Side-chain edits in a minibinder against a Hydrogenothermaceae protein

The target was the nucleotidyltransferase domain-containing protein from Hydrogenothermaceae.

Target sequence: MELGDKQKVLKMKTSFRKYTKKEYMDMIGKAVERATNGRCIIIFFGSIVGERFSRTSDIDVAVYCGRKLSSYEILKIKEEINKLPILREVDLVDVGSITDIKFIESIMKGKIWKSMPELTKNLKKHLKSLEK

Starting binder: GPIYELRDAVRVDAEGNKIPLTGLPPLVMEIPPENVPRLLAALGIPEPEETSLEVFTDDPDDDDEAEVMLLVDGEHLYVATFERVN

Computed backbone of the complex, before any changes:
Amino acid sequence: MELGDKQKVLKMKTSFRKYTKKEYMDMIGKAVERATNGRCIIIFFGSIVGERFSRTSDIDVAVYCGRKLSSYEILKIKEEINKLPILREVDLVDVGSITDIKFIESIMKGKIWKSMPELTKNLKKHLKSLEK
Amino acid sequence: GPIYELRDAVRVDAEGNKIPLTGLPPLVMEIPPENVPRLLAALGIPEPEETSLEVFTDDPDDDDEAEVMLLVDGEHLYVATFERVN
């Protein structure tokens, strides 16, 4: 008489995460905030703030630090974002490097995740300088 | 809870191109972790060692669609779209 009681071992490990738009923005916003020491404006724009956000959409986040960021500064921000438990791609935009007025204006209509009054005034002056 | 039907899926290659999967069998299920093997079978993905599943819903009160990103063995990315049927 033999009793086979081999317990089946689960063969697959599954990591499971469920996010809303707000959860995406809060995770990414906090990562950008850490990388910029809380000294920059952070704005979400594009499909994540509209009605057509889907799993094929990247998440567009803009940062404004009152100037054009160096490649090293951009890399540091991207490294903090890449540490997040997010499979979805995040596209980082440095507003200080943009000269297209319409593009900056469309970003400014987005969801302002972090506001900085002095930088907001600076950004509006920057826009006026580009109109010339 | 919510029951979903698989509508379409793509594989995302290393360059970010979305390559449609065709010939998908019918799949109707809840989207909890224990049903990941059913999704893998429907997508034709053999016995991975690890999966990461990221689910997006527009908000907690509007779950008519569920969008699922599936990373297999840290390397192969698939994206599936589901519609709620109940």
């Amino acid at each position: 008489m033999e009793l086979g009681d081999k317990q089946k071992v689960l063969k697959m490990k599954t990591s499971f995460r469920k996010y809303t738009k707000k959860e995406y923005m809060d995770m990414i916003g906090k990562a950008v905030e850490r990388a910029t020491n809380g000294r920059c404006i952070i704005i979400f724009f594009g499909s994540i703030v509209g009605e057509r956000f889907s799993r094929t959409s990247d998440i567009d986040v803009a940062v404004y630090c009152g100037r054009k960021l160096s490649s090293y500064e951009i890399l540091k921000i991207k490294e903090e974002i890449n540490k997040l438990p997010i499979l979805r791609e995040v596209d980082l935009v440095d507003v200080g490097s943009i000269t297209d007025i319409k593009f900056i204006e469309s970003i400014m209509k987005g969801k302002i995740w972090k506001s900085m009054p002095e930088l907001t005034k600076n950004l509006k002056k920057h826009l006026k300088s580009l109109e010339k | 809870g919510p029951i979903y039907e698989l509508r379409d899926a793509v594989r995302v290659d290393a360059e970010g191109n979305k390559i449609p999967l065709t010939g998908l069998p019918p799949l109707v299920m809840e989207i909890p972790p224990e049903n990941v093997p059913r999704l893998l079978a429907a997508l034709g993905i053999p016995e991975p060692e690890e999966t990461s599943l990221e689910v997006f819903t527009d908000d907690p009160d509007d779950d008519d669609e569920a969008e699922v990103m599936l990373l297999v063995d840290g390397e192969h990315l698939y994206v599936a779209t589901f519609e709620r049927v109940n």

Every structure and outcome here was predicted, and none was measured.

1. E54L replaced a glutamate in binder strand 4 that lay against target Y19, Y24, I86 and L87 and hydrogen-bonded to Y24 and the L87 backbone. In the model, the edit appeared to leave binding far worse. The variant could not be placed reliably, probably because leucine's side chain cannot form those bonds.

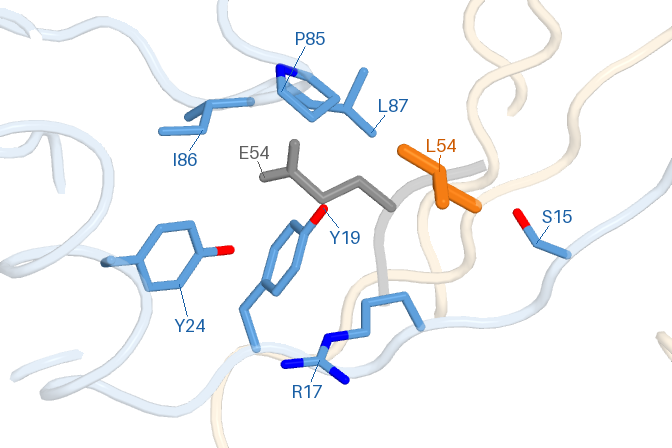
E54L near target Y19, Y24 and L87, with the old side chain gray, the new one orange and target residues blue. Throughout, dashed lines are the polar contacts of just the one model drawn; the text goes by what most predictions agree on, which may be fewer bonds.

2. P33K/L53H changed two residues touching target F16, in helix 1 and strand 4; binder L53 also made backbone hydrogen bonds with target S15 and R17. Predicted binding was judged worse than the running best's. The pose was uncertain, and polar replacements may have suited the F16 ring poorly.

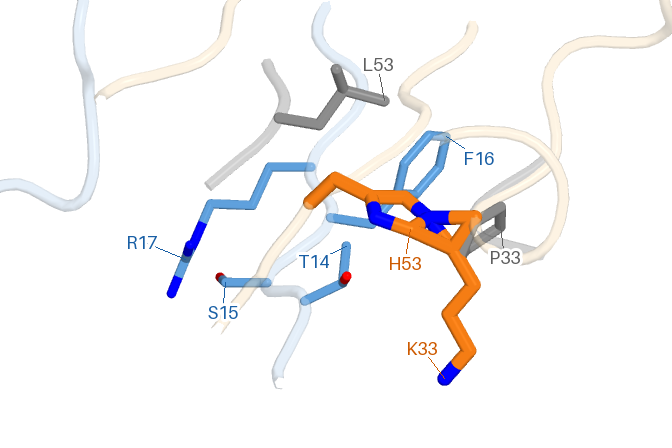
P33K/L53H overlaid on the earlier pose, near target F16.

3. K18S/T51Y altered a strand 2 lysine touching target T56 and a strand 4 threonine that touched target M12 and hydrogen-bonded to K13, T14 and S15. This binder was expected to bind far more weakly. No clear complex emerged; tyrosine may have crowded the paired strands, though neither edit was isolated.

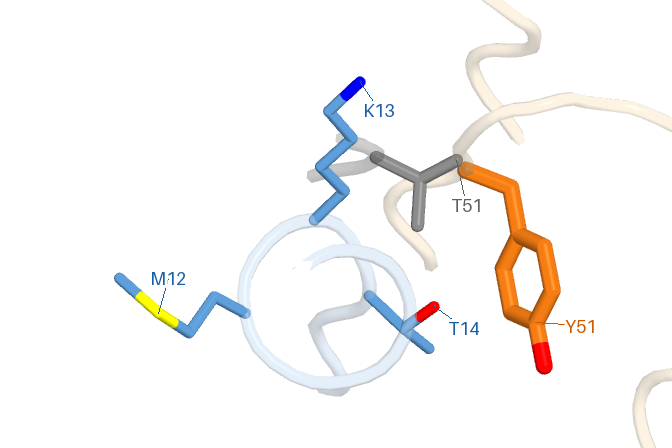
T51Y beside target M12, K13 and T14.

4. P48L/V55N changed a loop proline against target M12 and a strand 4 valine that touched target F16 and K18 while pairing with the R17 and Y19 backbone. Modelled binding appeared far worse, with no dependable pose. Burying a polar amide beside F16 was one possible cost, and loosening the loop another.

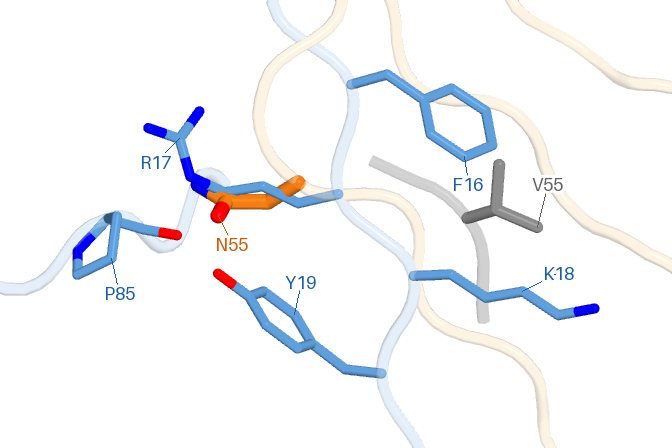
V55N overlaid on the earlier pose, near target F16 and K18.

5. E54D/M69V shortened both the glutamate bonded to target Y24 and L87 and a strand 5 methionine resting on target L87 and R88. Computed binding was judged far worse. Contacts were unresolved, but either shorter side chain might have failed to reach its partners.

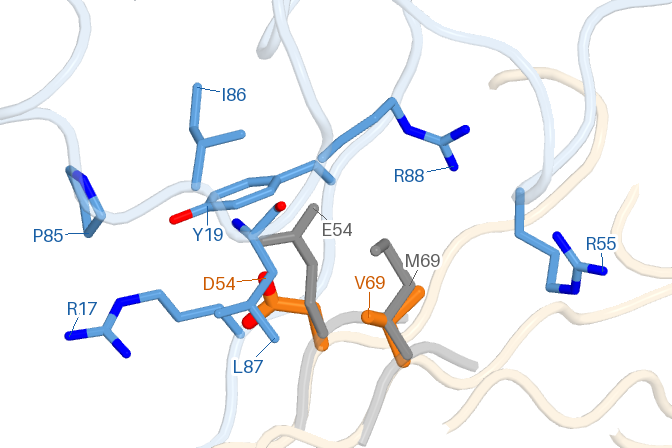
E54D/M69V overlaid on the earlier pose, near target L87 and R88.

6. K18L/E54M put nonpolar residues in place of the lysine by target T56 and the glutamate by target Y24. This binder was predicted to bind far more weakly. Its placement was unclear, and methionine probably shared leucine's inability to replace the glutamate's hydrogen bonds.

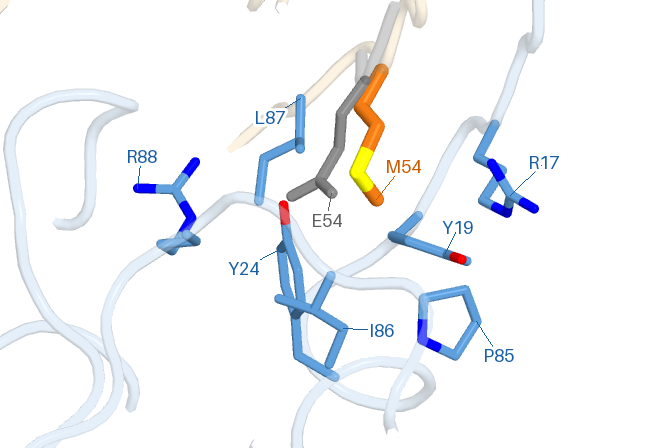
E54M overlaid on the earlier pose, near target Y24 and L87.

7. E54Q turned the carboxylate bonded to target Y24 and L87 into an amide of similar size. In the model, this appeared to worsen binding and left the pose in doubt. The loss was milder than with leucine, suggesting that polarity helped but the negative charge mattered too.

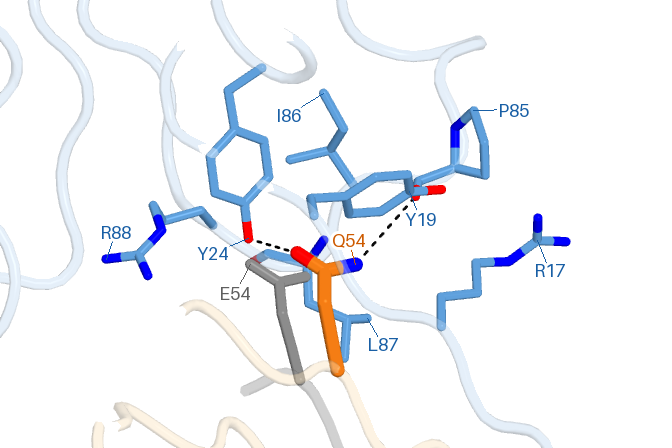
E54Q beside target R17, Y24 and L87.

8. E54S/E67R changed that same glutamate and another, in strand 5, which touched target R55 and bonded to its backbone. Predicted binding was judged far worse, without a trustworthy complex. Serine was perhaps too short, and arginine may have been repelled by target R55 and R88.

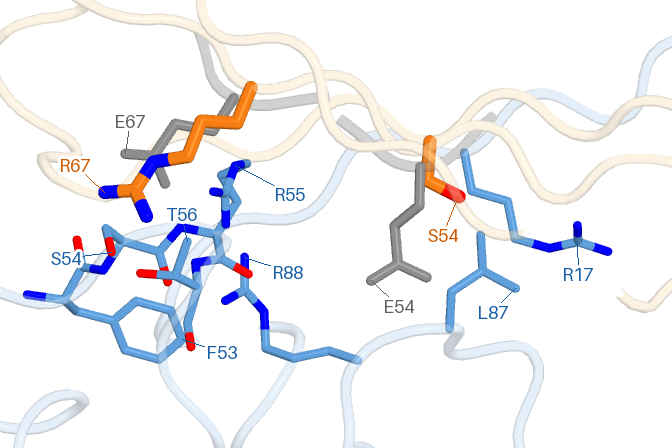
E54S/E67R overlaid on the earlier pose, near target R55 and R88.

9. S52V replaced a strand 4 serine that only grazed target S15 and L87. This binder was predicted to bind far more strongly and became the running best. The valine nestled against target S15, R17 and L87, and binder E54 gained a salt bridge to target R17. Valine is nonpolar and favors strands, so it probably filled a gap while steadying the backbone.

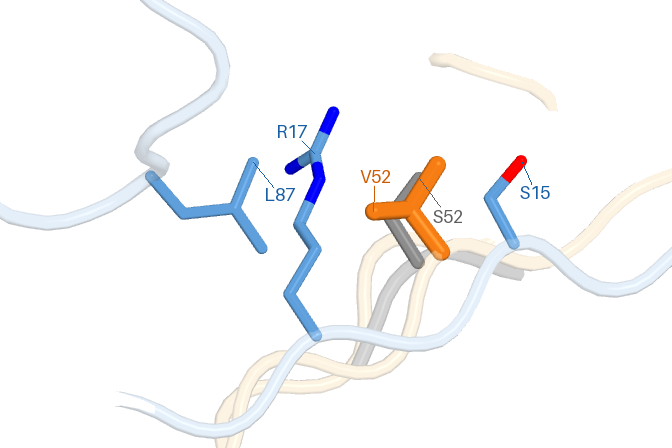
S52V beside target S15, R17 and L87.

10. V55W enlarged the strand 4 valine lying against target F16 and K18. In the model, binding appeared worse. Tryptophan kept the same neighbors and backbone bonds, so the contacts did not explain the loss.

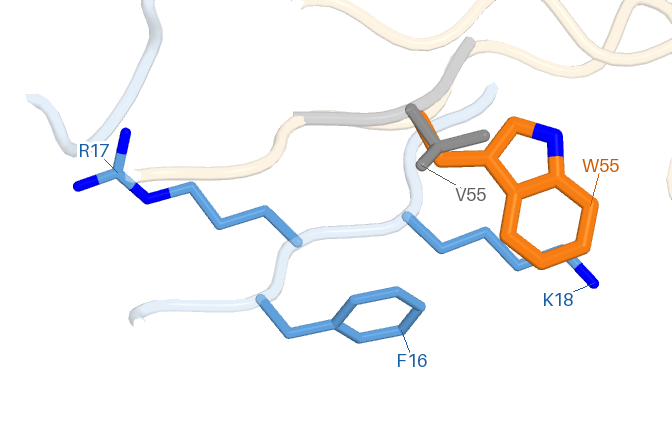
V55W beside target F16, R17 and K18.

11. T51V swapped a hydroxyl for a methyl on the threonine hydrogen-bonded to target T14. Computed binding was judged about equivalent, and the edit was not kept. Valine preserved the backbone pairing and touched target M12, while binder E50 met target K13. The added packing may have offset the lost hydrogen bond.

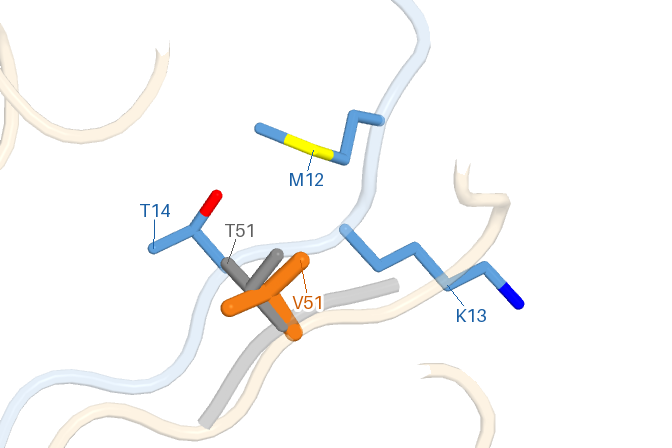
T51V beside target M12, K13 and T14.

12. T51V/T81E repeated that edit and changed a strand 6 threonine hydrogen-bonded to target R55. This binder was expected to bind more strongly, and both edits were carried forward. Binder V51 again touched target M12, and binder E81 formed a salt bridge with target R55. Target R17 shifted its packing from binder V52 to E54, and binder E67 lost a bond to the target T56 backbone. Since T51V alone had been neutral, the new charge pair was the likely source of the gain.

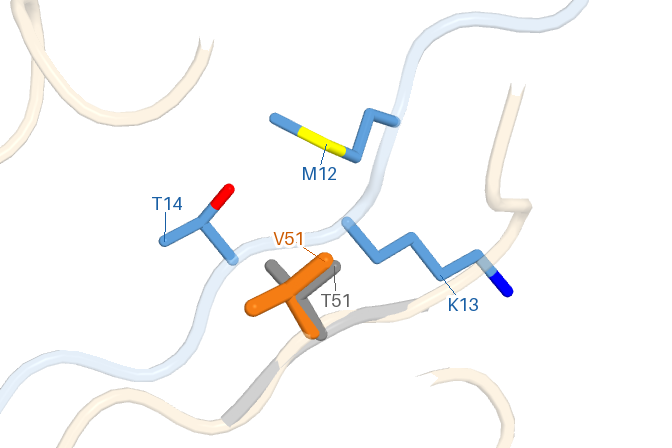
T51V near target M12, K13 and T14.

13. K18E/L53A reversed the charge of a strand 2 lysine, by now scarcely reaching target T56, and trimmed the leucine against target F16. Modelled binding appeared better, making this the running best. Binder E18 formed a salt bridge with target R55 and a hydrogen bond with T56. The alanine retained the backbone bonds and F16 contact, binder V36 reached target T14 and F16, and binder V10 met target R55. Better charge matching or a closer approach of helix 1 could have helped; the trial did not separate them.

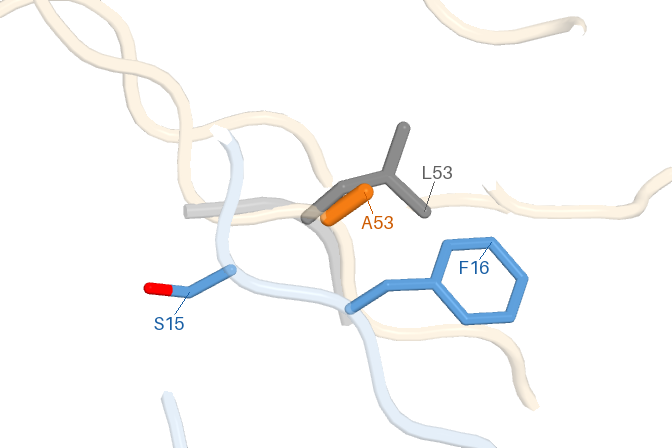
L53A beside target S15 and F16.

14. D8A/E54I removed two acids, a strand 1 aspartate paired with target R55 and the glutamate now paired with target R17. Predicted binding was judged far worse than the running best's. No reliable pose resulted, plausibly because neither replacement could form a salt bridge.

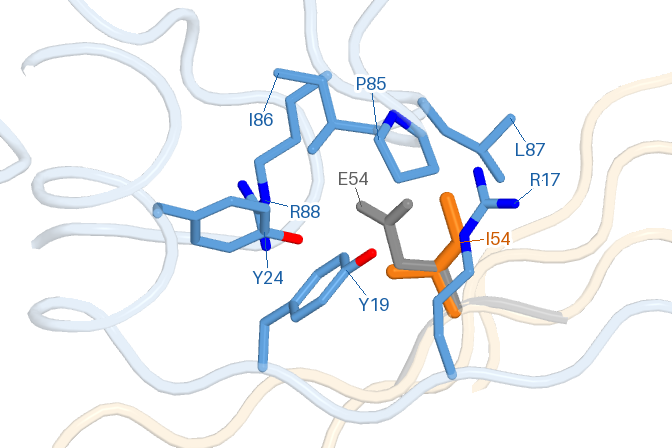
E54I overlaid on the earlier pose, near target R17 and Y24.

15. A53G/E54K removed the methyl touching target F16 and reversed the charge facing target R17. This binder was predicted to bind far more weakly, and its contacts were uncertain. Lysine probably repelled R17, while glycine may have made the strand too flexible.

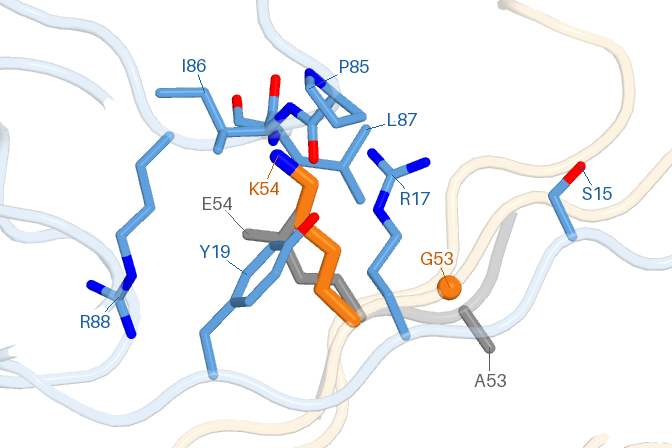
A53G/E54K overlaid on the earlier pose, near target S15 and R17.

16. E54D/T57V shortened the glutamate bonded to target R17, Y24 and L87 and changed a strand 4 threonine paired with the target Y19 backbone. In the model, binding appeared worse. Aspartate kept the R17 and L87 bonds but lost target Y24 and I86; valine kept its backbone pairing and touched target K18. The shorter reach was the likelier cause, although neither edit was tried alone.

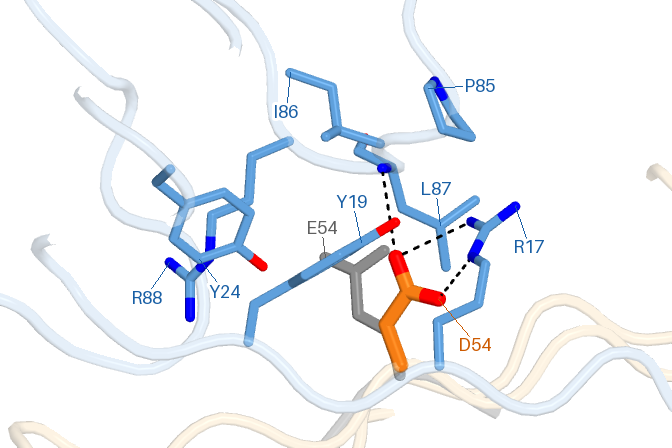
E54D beside target R17, Y24 and L87.

17. E54Y/T57V combined the same threonine edit, opposite target Y19, with an aromatic replacement for the glutamate facing target R17. Computed binding was judged far worse, and no clear pose emerged. With T57V common to this trial and the previous one, the steeper loss pointed to tyrosine, perhaps its bulk or lack of charge.

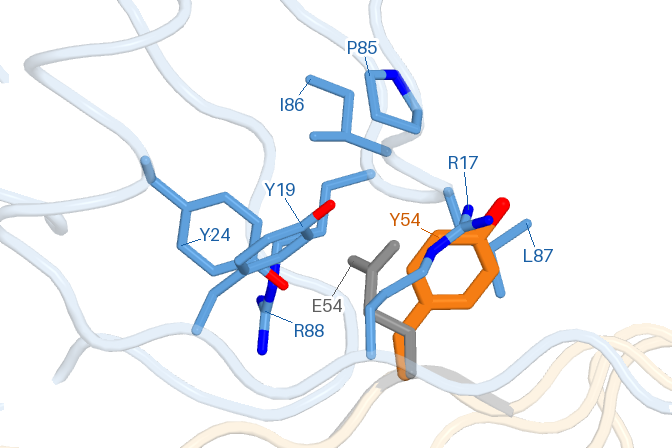
E54Y overlaid on the earlier pose, near target R17, Y19 and Y24.

18. D58T changed a loop aspartate that held target K21 through packing, a backbone hydrogen bond and a salt bridge. This binder was expected to bind more weakly. Threonine kept all but the salt bridge, whose loss apparently outweighed a new bond from binder E54 to the target R88 backbone.

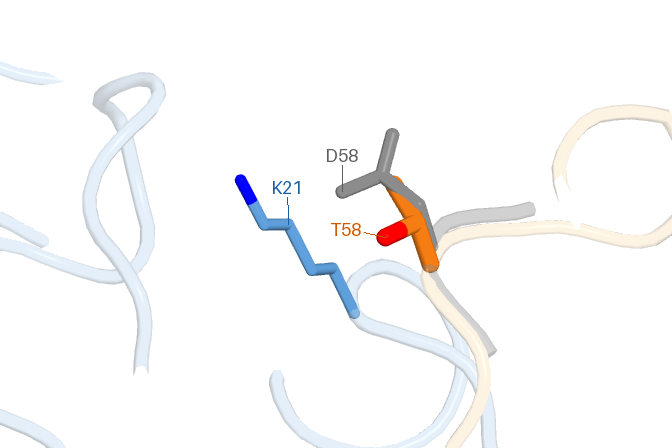
D58T beside target K21.

The best design overall came from trial 13. It carried K18E/T51V/S52V/L53A/T81E and was predicted to bind far better than the start, with a confidently modelled interface.

Final binder: GPIYELRDAVRVDAEGNEIPLTGLPPLVMEIPPENVPRLLAALGIPEPEEVVAEVFTDDPDDDDEAEVMLLVDGEHLYVAEFERVN

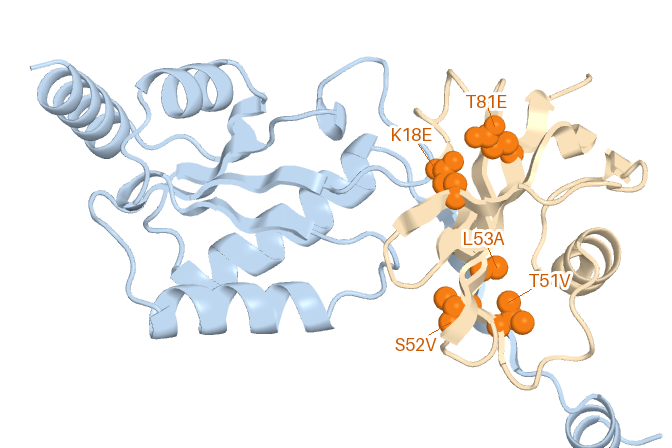
The final complex, with the target pale blue, the binder pale orange and side chains that differ from the start as orange spheres.

The predictions favored a binder whose strand 4 paired, backbone to backbone, with target K13 through Y19. Compact nonpolar side chains suited much of that strand: valine at binder 52 against target L87, valine at binder 55 against target F16, and alanine at binder 53, though that arrived with another edit. Binder 51 accepted threonine or valine. Binder 54 called for glutamate, which had both the charge for target R17 and the length to reach Y24.

Around the strand, the predictions favored acids facing the target's basic residues, with binder D8, E18 and E81 around target R55, binder E67 by target R88 and binder D58 by target K21. They argued against replacing binder E54, neutralizing D58 or putting tryptophan at 55. Less certainly, because those edits came in pairs, they also disfavored polar side chains against target F16 and a bulky ring at binder 51.